The target is a lysozyme inhibitor LprI-like N-terminal domain-containing protein from Lysobacter.

Target sequence: MTRPSYDHCLEQTEGVTPAIQECVDTEYEYQDKRLNDAYKALLTKLPQERHDGLREQQRAWIKKRDADCDTGPEPGQGQTLEANACLVDMTAARAGELEAMLAGA

Starting nanobody, numbered sequentially along the chain: DVQLVESGGGLVQPGGSLRLSCAASGRSEGLYGVGWFRQAPGKAREFVVAITRSGYTYDAVSLEGRFTISRDNAKNTVYLQINSLRPEDTAVYYCASSPDKRVPSVEYEEQFKYWGQGTLVTVSS

Structure prediction before any mutation:
Amino acid sequence: MTRPSYDHCLEQTEGVTPAIQECVDTEYEYQDKRLNDAYKALLTKLPQERHDGLREQQRAWIKKRDADCDTGPEPGQGQTLEANACLVDMTAARAGELEAMLAGA
Amino acid sequence: DVQLVESGGGLVQPGGSLRLSCAASGRSEGLYGVGWFRQAPGKAREFVVAITRSGYTYDAVSLEGRFTISRDNAKNTVYLQINSLRPEDTAVYYCASSPDKRVPSVEYEEQFKYWGQGTLVTVSS
């Protein structure tokens, strides 16, 4: 789930693309850190025989995110913004999935 | 496009230190994440450490904190400080970067699009 501060940032942009992109970039860095913290905690907590499975799940997820959020060649500003927002949404969802796995471990 | 050039490699004694540099030229937006990888002779290339544009760092658990990454955005340069060098640290060290925000799990080299040609570090008595 993305943060309320992300929604507030977007409201303040009044539709100006560079300002929207800054909101998106800020939220991405938060969600990326959140995902990586959960991933590292899982590697620490899970028994070693589960590590290869988790790494393969993460590789598959990265491939899916990259494909789903792909701009294709030579994207315009709108396409780039959509792709970056897609990255935020998918990263936030995955962070939540990893946190749920960590809670059940 | 982004071009990466590593420097600072050389011959050092065990217990010594080295600072490697990775200078970037081209689009500054291609430097969202910068990482260091290394490849010893006959071995697979392995992740060492990475840093995001905002300064969040990721490091390989096995390296015991001996490897520190930093970046100087004004100079478009990333540094790798290697302390307490051991013979097993002998490798070619590669700088790599991602032009986008796709560096969430830092040990996977396929997430890095641009690669330098490498700088050799040799640790010998």

Every gain, loss and neutral result below is a computed estimate, and the structures too are models rather than measurements.

## Design 1

Lys101→Phe + Pro104→Ser, both in the nanobody's CDR3, is predicted to be neutral. Lys101 forms a salt bridge with target Asp25, whereas phenylalanine only grazes Tyr28. Ser104 trades proline's contacts with target Asn36 and Arg65 for a hydrogen bond to Asp32 and contact with Leu35. The changes may offset each other, and the starting design remains the parent.

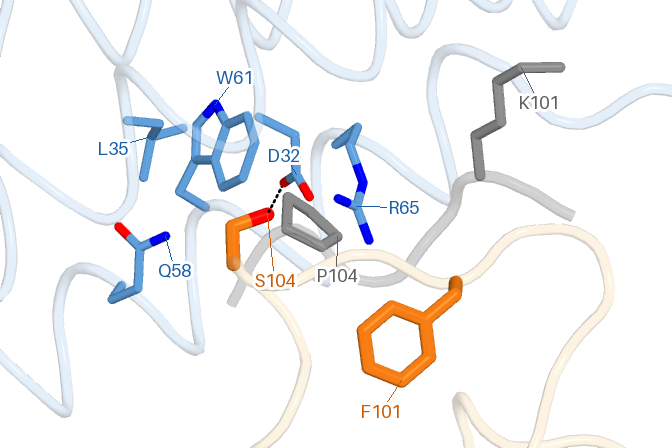
Lys101→Phe + Pro104→Ser near target Asp32, Leu35 and Arg65, with the old binder laid onto the new pose, old side chains gray, new ones orange and target residues blue. Throughout, dashed lines are the polar contacts of just the one model drawn; the text counts only contacts that most of the models share.

## Design 2

Tyr58→Ser + Tyr108→Lys gives a large predicted loss, with no reliable placement of the binder. In the parent, CDR2's Tyr58 hydrogen-bonds to target Asp32, while CDR3's Tyr108 bonds to Tyr39 and lies against Gln58, Arg59 and Ile62. Two broad rings disappear together, and the lysine may also be repelled by the target's arginine.

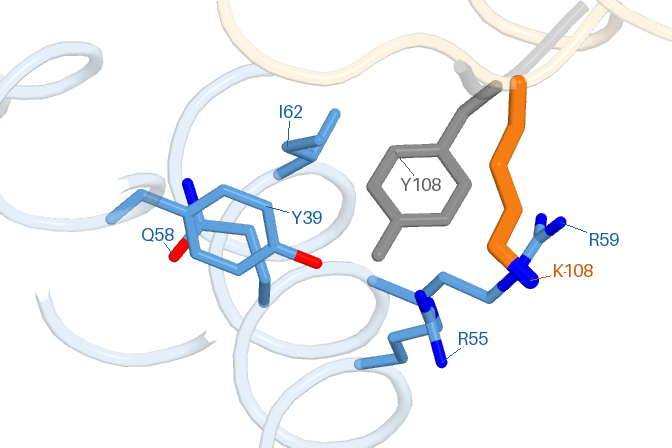
Tyr108→Lys, overlaid on the parent's pose, beside target Tyr39, Arg59 and Ile62.

## Design 3

Tyr32→Ile + Pro104→Lys brings a predicted loss and an uncertain pose. Tyr32, in CDR1, has no steady target contact to lose, but Pro104 rests against target Arg65. Since proline was replaceable in design 1, lysine's length and charge are plausible culprits, though the CDR1 mutation could contribute.

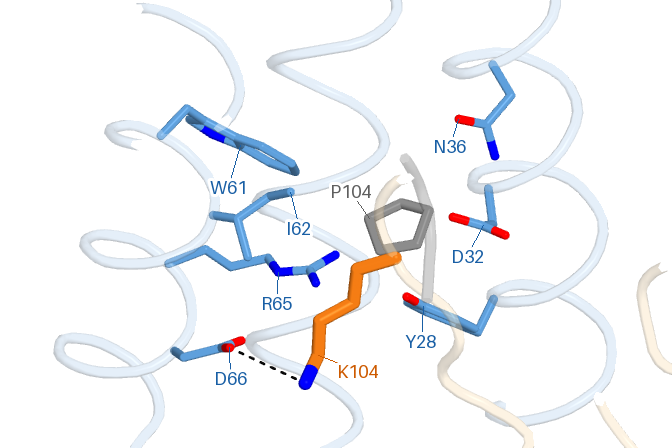
Pro104→Lys near target Asn36, Ile62 and Arg65.

## Design 4

Ser54→His + Lys101→Leu yields a predicted gain. In CDR2, Ser54 bonds only to target Glu29; histidine keeps that partner, adds a hydrogen bond to Glu22 and touches Asp25. Leu101 gives up the salt bridge but settles against target Asp25, Tyr28 and Asn84. Nearby, binder Thr52 and Tyr56 pick up contacts with Glu29, although Tyr56 loses its bond to Asp37. The broader coverage may explain the gain, and this design becomes the parent.

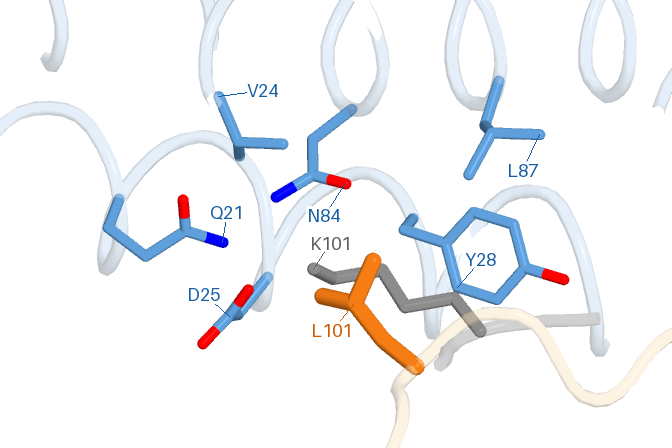
Lys101→Leu beside target Asp25, Tyr28 and Asn84.

## Design 5

A large predicted loss follows Arg53→Asp + Tyr56→Gln + Ser105→Gly, and the model finds no convincing pose. In the parent's CDR2, Arg53 pairs with target Glu22 and Asp25, and Tyr56 covers Glu29, Tyr30 and Lys33. Ser105, in CDR3, bonds to target Gln58. An aspartate facing two acids is an obvious suspect, but all three side chains change at once.

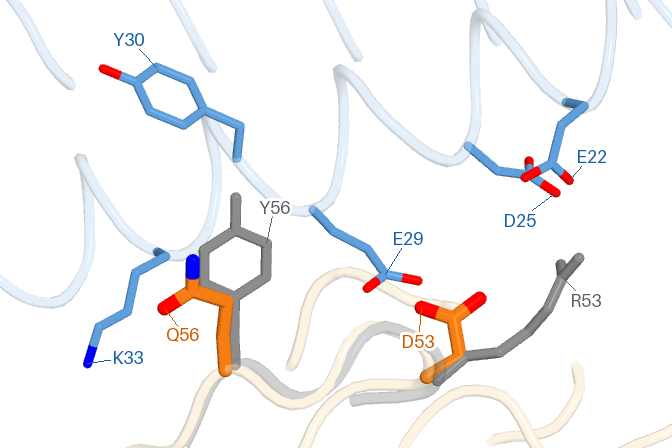
Arg53→Asp + Tyr56→Gln, overlaid on the parent's pose, near target Glu22, Asp25, Glu29 and Lys33.

## Design 6

Thr52→Lys + Tyr108→Glu also produces a large predicted loss, leaving the pose unresolved. Thr52, in CDR2, hydrogen-bonds to target Glu29, and Tyr108 lies near target Arg59. Both new charges look complementary, but lysine may be too long for its place, and glutamate cannot reproduce a ring's flat contact surface.

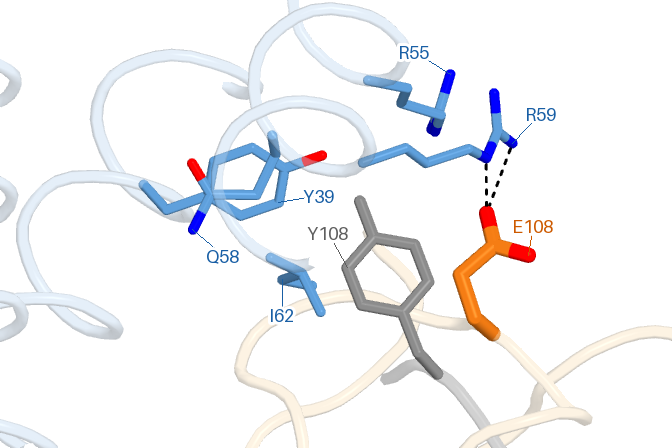
Tyr108→Glu near target Tyr39, Arg55, Arg59 and Ile62.

## Design 7

For Tyr58→Pro + Val106→Ile + Tyr108→Met, the predicted loss is large and no dependable pose emerges. Val106, in CDR3, only brushes target Asn36, but the tyrosines are the well-connected pair replaced in design 2. Proline may distort CDR2 as well as removing the ring from target Asp32, Lys33 and Asn36. Methionine's hydrophobicity does not rescue the combination.

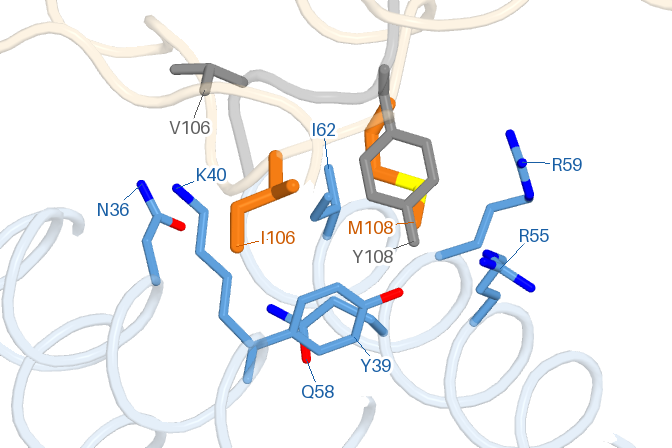
Val106→Ile + Tyr108→Met near target Asn36, Tyr39, Arg59 and Ile62.

## Design 8

Arg102→Trp + Ser105→Asn, both in CDR3, results in a predicted loss. Arg102 touches target Leu87 and makes a backbone hydrogen bond to Arg65. Tryptophan instead spreads across Val24, Asp25, Tyr28, Asn84 and Leu87, while binder Leu101 loses its hold on Tyr28 and Asn84. The bulky ring seems to displace its neighbor. Asn105 also exchanges serine's bond to target Gln58 for contact with Ile62.

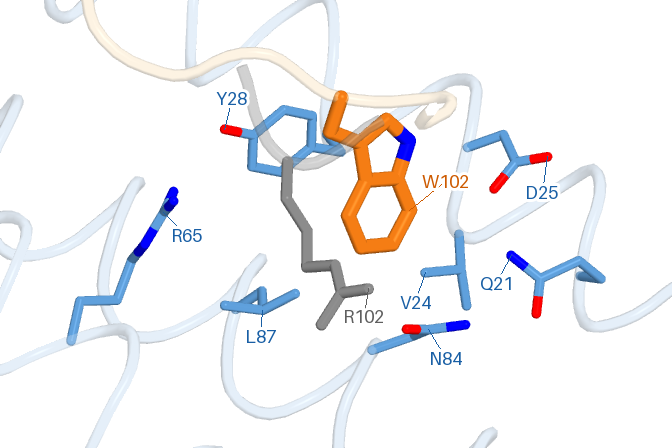
Arg102→Trp among target Val24, Asp25, Tyr28, Asn84 and Leu87.

## Design 9

Tyr32→Ala + Thr52→Gln is a predicted loss. Binder Tyr32 gives up only a faint contact with target Glu29. Gln52 bonds to target Asp32 rather than Glu29, while binder Tyr58 loses its own bond to Asp32 and Thr57 its backbone bond to Lys33. The longer side chain may be competing with the rest of CDR2.

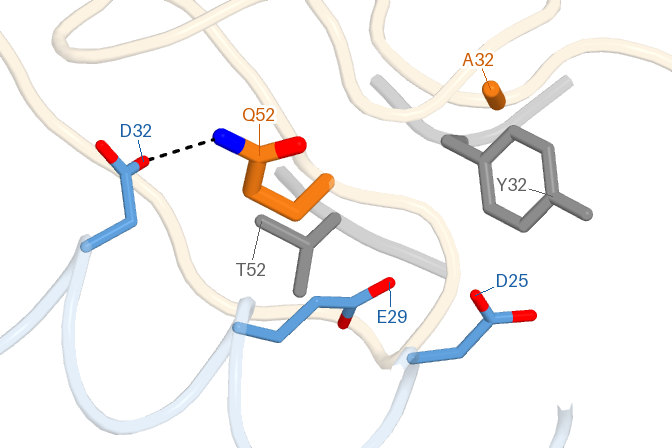
Tyr32→Ala + Thr52→Gln near target Asp25, Glu29 and Asp32.

## Design 10

Asp59→Trp + Leu101→His leads to a predicted loss. His101 keeps leucine's target neighbors and adds a hydrogen bond to Asp25, though the backbone bond to Tyr28 goes. In CDR2, Asp59's salt bridge with target Lys40 gives way to a backbone bond from tryptophan. Losing that charge pair is a plausible cause.

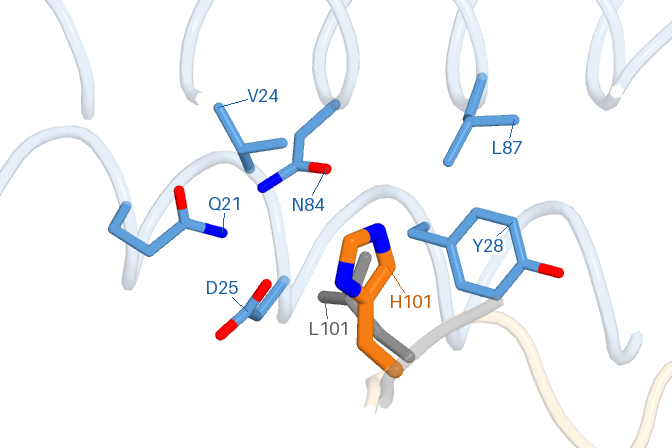
Leu101→His beside target Asp25, Tyr28 and Asn84.

## Design 11

Leu101→Gly + Arg102→Lys leaves the prediction essentially unchanged, so the parent stays. Glycine makes no steady target contact, but Lys102 forms a salt bridge with Asp25 and lies against Tyr28 and Leu87. These adjacent CDR3 positions appear able to share the job of covering one patch.

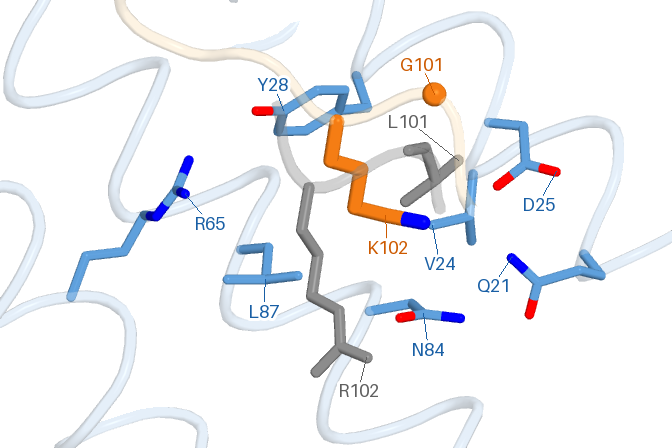
Leu101→Gly + Arg102→Lys near target Asp25, Tyr28 and Leu87.

## Design 12

Asp59→Arg + Glu107→Ile causes a large predicted loss, and the binder cannot be placed with confidence. Both mutations remove salt bridges: Asp59 pairs with target Lys40, and CDR3's Glu107 with target Arg55. The new arginine would also face a like charge. This basic part of the target seems to favor acidic partners.

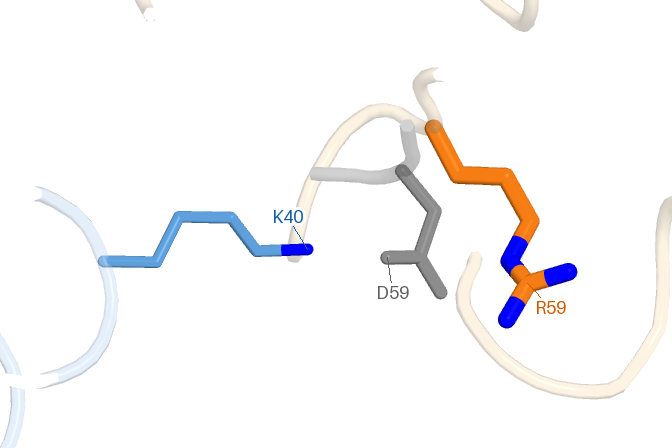
Asp59→Arg beside target Lys40.

## Design 13

Tyr32→Leu + Leu101→Met shows no clear predicted gain or loss and is not kept. Leu32 has no steady target contact, and Met101 retains only Asp25 among leucine's partners. Neither the CDR1 ring nor an exact fit at 101 looks essential.

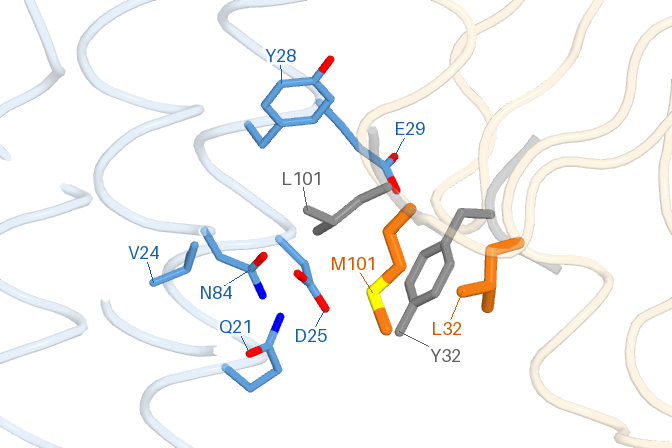
Tyr32→Leu + Leu101→Met near target Asp25, Tyr28 and Glu29.

## Design 14

With Arg53→Met + Leu101→Gly + Ser105→Pro comes a large predicted loss and no trustworthy pose. Methionine cannot replace Arg53's salt bridges to target Glu22 and Asp25. Proline removes the serine that bonds to target Gln58 and may constrain CDR3. Gly101 was tolerated in design 11, but there it had Lys102 beside it.

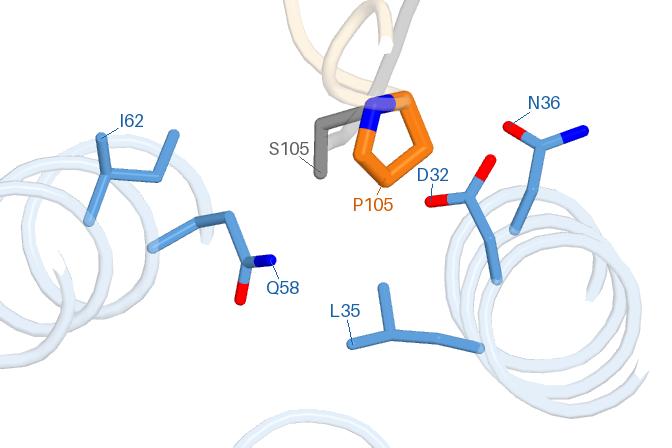
Ser105→Pro near target Asn36, Gln58 and Ile62.

## Design 15

His54→Leu + Arg102→Lys + Ser105→Ile delivers a predicted gain. Leu54 gives up histidine's side-chain hydrogen bonds, lies against target Thr26 and Glu29, and keeps the backbone bond to Glu29. Binder Arg53 switches one salt bridge from Asp25 to Glu29. Ile105 trades the bond to target Gln58 for contact with Asn36, while Lys102 only skims Tyr28, Arg65 and Asp66. Nonpolar side chains may suit the carbon-rich parts of these polar target residues, but no single mutation can be credited. All three enter the new parent.

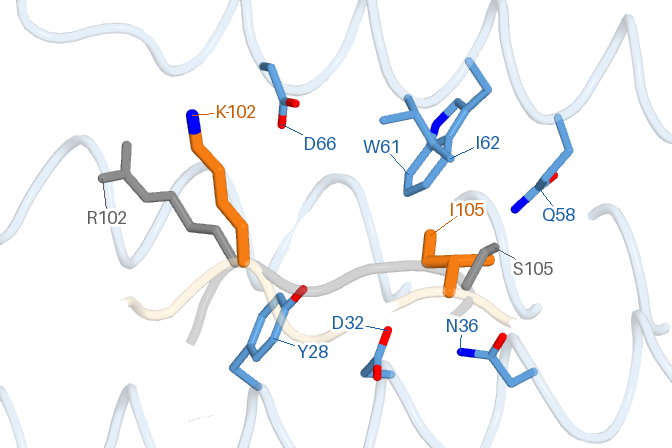
Arg102→Lys + Ser105→Ile near target Tyr28, Asn36, Gln58 and Asp66.

## Design 16

Arg53→Met + Val106→Thr incurs a large predicted loss. Arginine's salt bridges with target Glu22 and Glu29 shrink to a glancing contact between methionine and Glu29. Position 106 hardly touches the target with either side chain, so the missing positive charge is the likelier cause, consistent with designs 5 and 14.

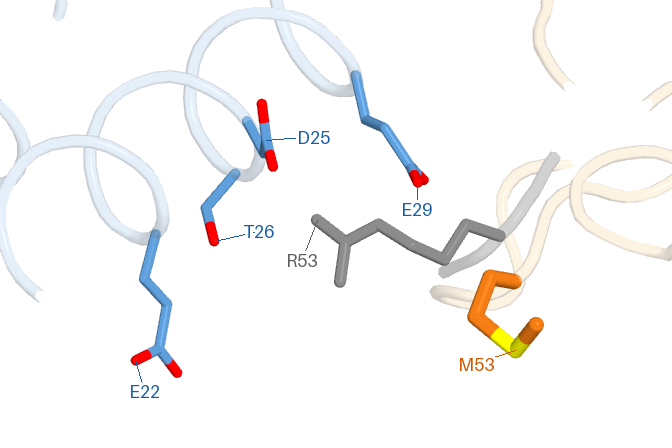
Arg53→Met facing target Glu22, Asp25 and Glu29.

## Design 17

Thr52→Ala + Tyr56→Ser comes out level with the parent in the prediction and is set aside. Ala52 touches target Glu29 without threonine's hydrogen bond. Ser56 loses the ring's contact with target Tyr30 but bonds to Glu29, as does the backbone of binder Gly55. These new bonds may compensate for the smaller side chains.

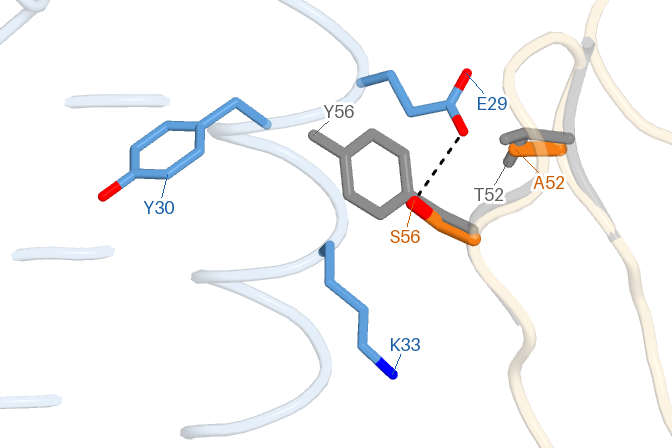
Thr52→Ala + Tyr56→Ser near target Glu29, Tyr30 and Lys33.

## Design 18

Thr52→Ala + Tyr108→Phe earns a predicted gain and becomes the parent. Ala52 makes only slight contact with target Glu29. Phe108 loses tyrosine's hydrogen bonds to target Tyr39 and the Arg55 backbone, yet rests against Arg55, Gln58, Arg59 and Ile62. The ring thus seems to matter more than its hydroxyl. Ala52 also appeared in neutral design 17, which points toward phenylalanine without isolating its effect.

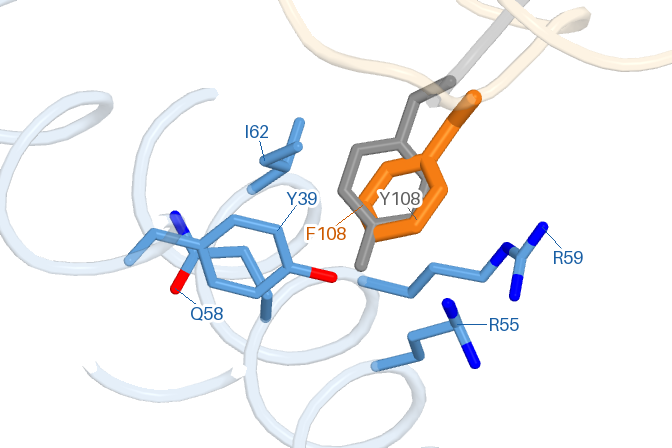
Tyr108→Phe among target Tyr39, Arg55, Gln58, Arg59 and Ile62.

## Design 19

Tyr56→Arg + Phe108→Tyr ends in a large predicted loss, with the pose undetermined, so the parent stands. Tyrosine at 108 was compatible with earlier parents, which directs suspicion to position 56. There the ring spans target Glu29, Tyr30 and Lys33, and arginine would bring a long, positive side chain close to that lysine.

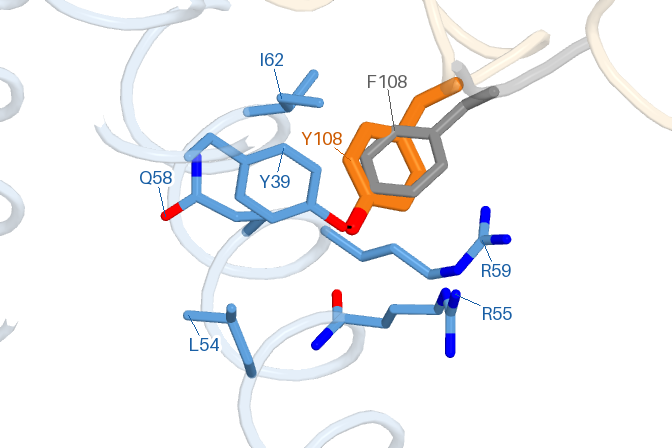
Phe108→Tyr among target Tyr39, Arg55, Arg59 and Ile62.

## The final design

Design 18 is the best overall, with a large predicted gain over the start and a confidently modelled interface. It carries Thr52→Ala + Ser54→Leu + Lys101→Leu + Arg102→Lys + Ser105→Ile + Tyr108→Phe.

Final sequence: DVQLVESGGGLVQPGGSLRLSCAASGRSEGLYGVGWFRQAPGKAREFVVAIARLGYTYDAVSLEGRFTISRDNAKNTVYLQINSLRPEDTAVYYCASSPDLKVPIVEFEEQFKYWGQGTLVTVSS

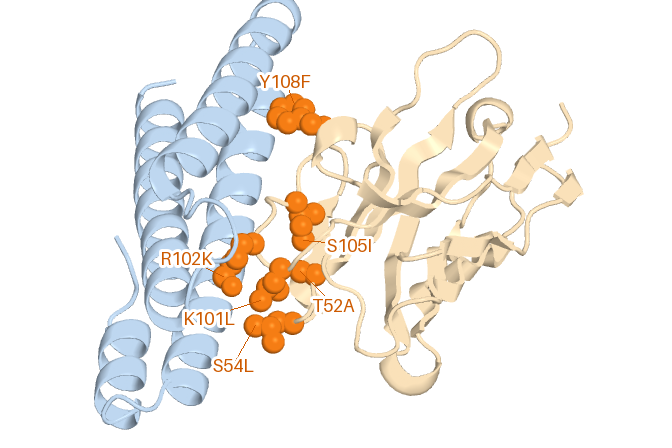
The final complex, with the target pale blue, the binder pale orange and side chains that differ from the start as orange spheres.

## What this target wants

The predictions favor a binder whose CDR2 and CDR3 match the charges on the target's helices. Arg53 meets the acidic patch around target Glu22 and Glu29, and in the final model Lys102 pairs with Asp25 while lying against Tyr28, Asn84 and Leu87. On the basic side, binder Glu107 and Glu110 pair with target Arg55 and Arg59, and an acid at binder position 59 appears to suit target Lys40.

Rings supply much of the remaining contact. The models favor keeping Tyr58 against target Asp32, Lys33 and Asn36, and an aromatic residue at 108 against Arg55, Gln58, Arg59 and Ile62, with phenylalanine in the best design. Binder position 52 does best when small, 54 and 105 accept aliphatic side chains, 56 accepts tyrosine or serine, and 101 tolerates considerable variety.

Because every design combines mutations, the cautions are inferences too. The predictions disfavor removing the charge at binder position 53, replacing the acids at 59 and 107, or losing the rings at 58 and 108. They also argue against long side chains at 52, tryptophan at 102, positive charge at 56 or 104, and proline at 58 or 105.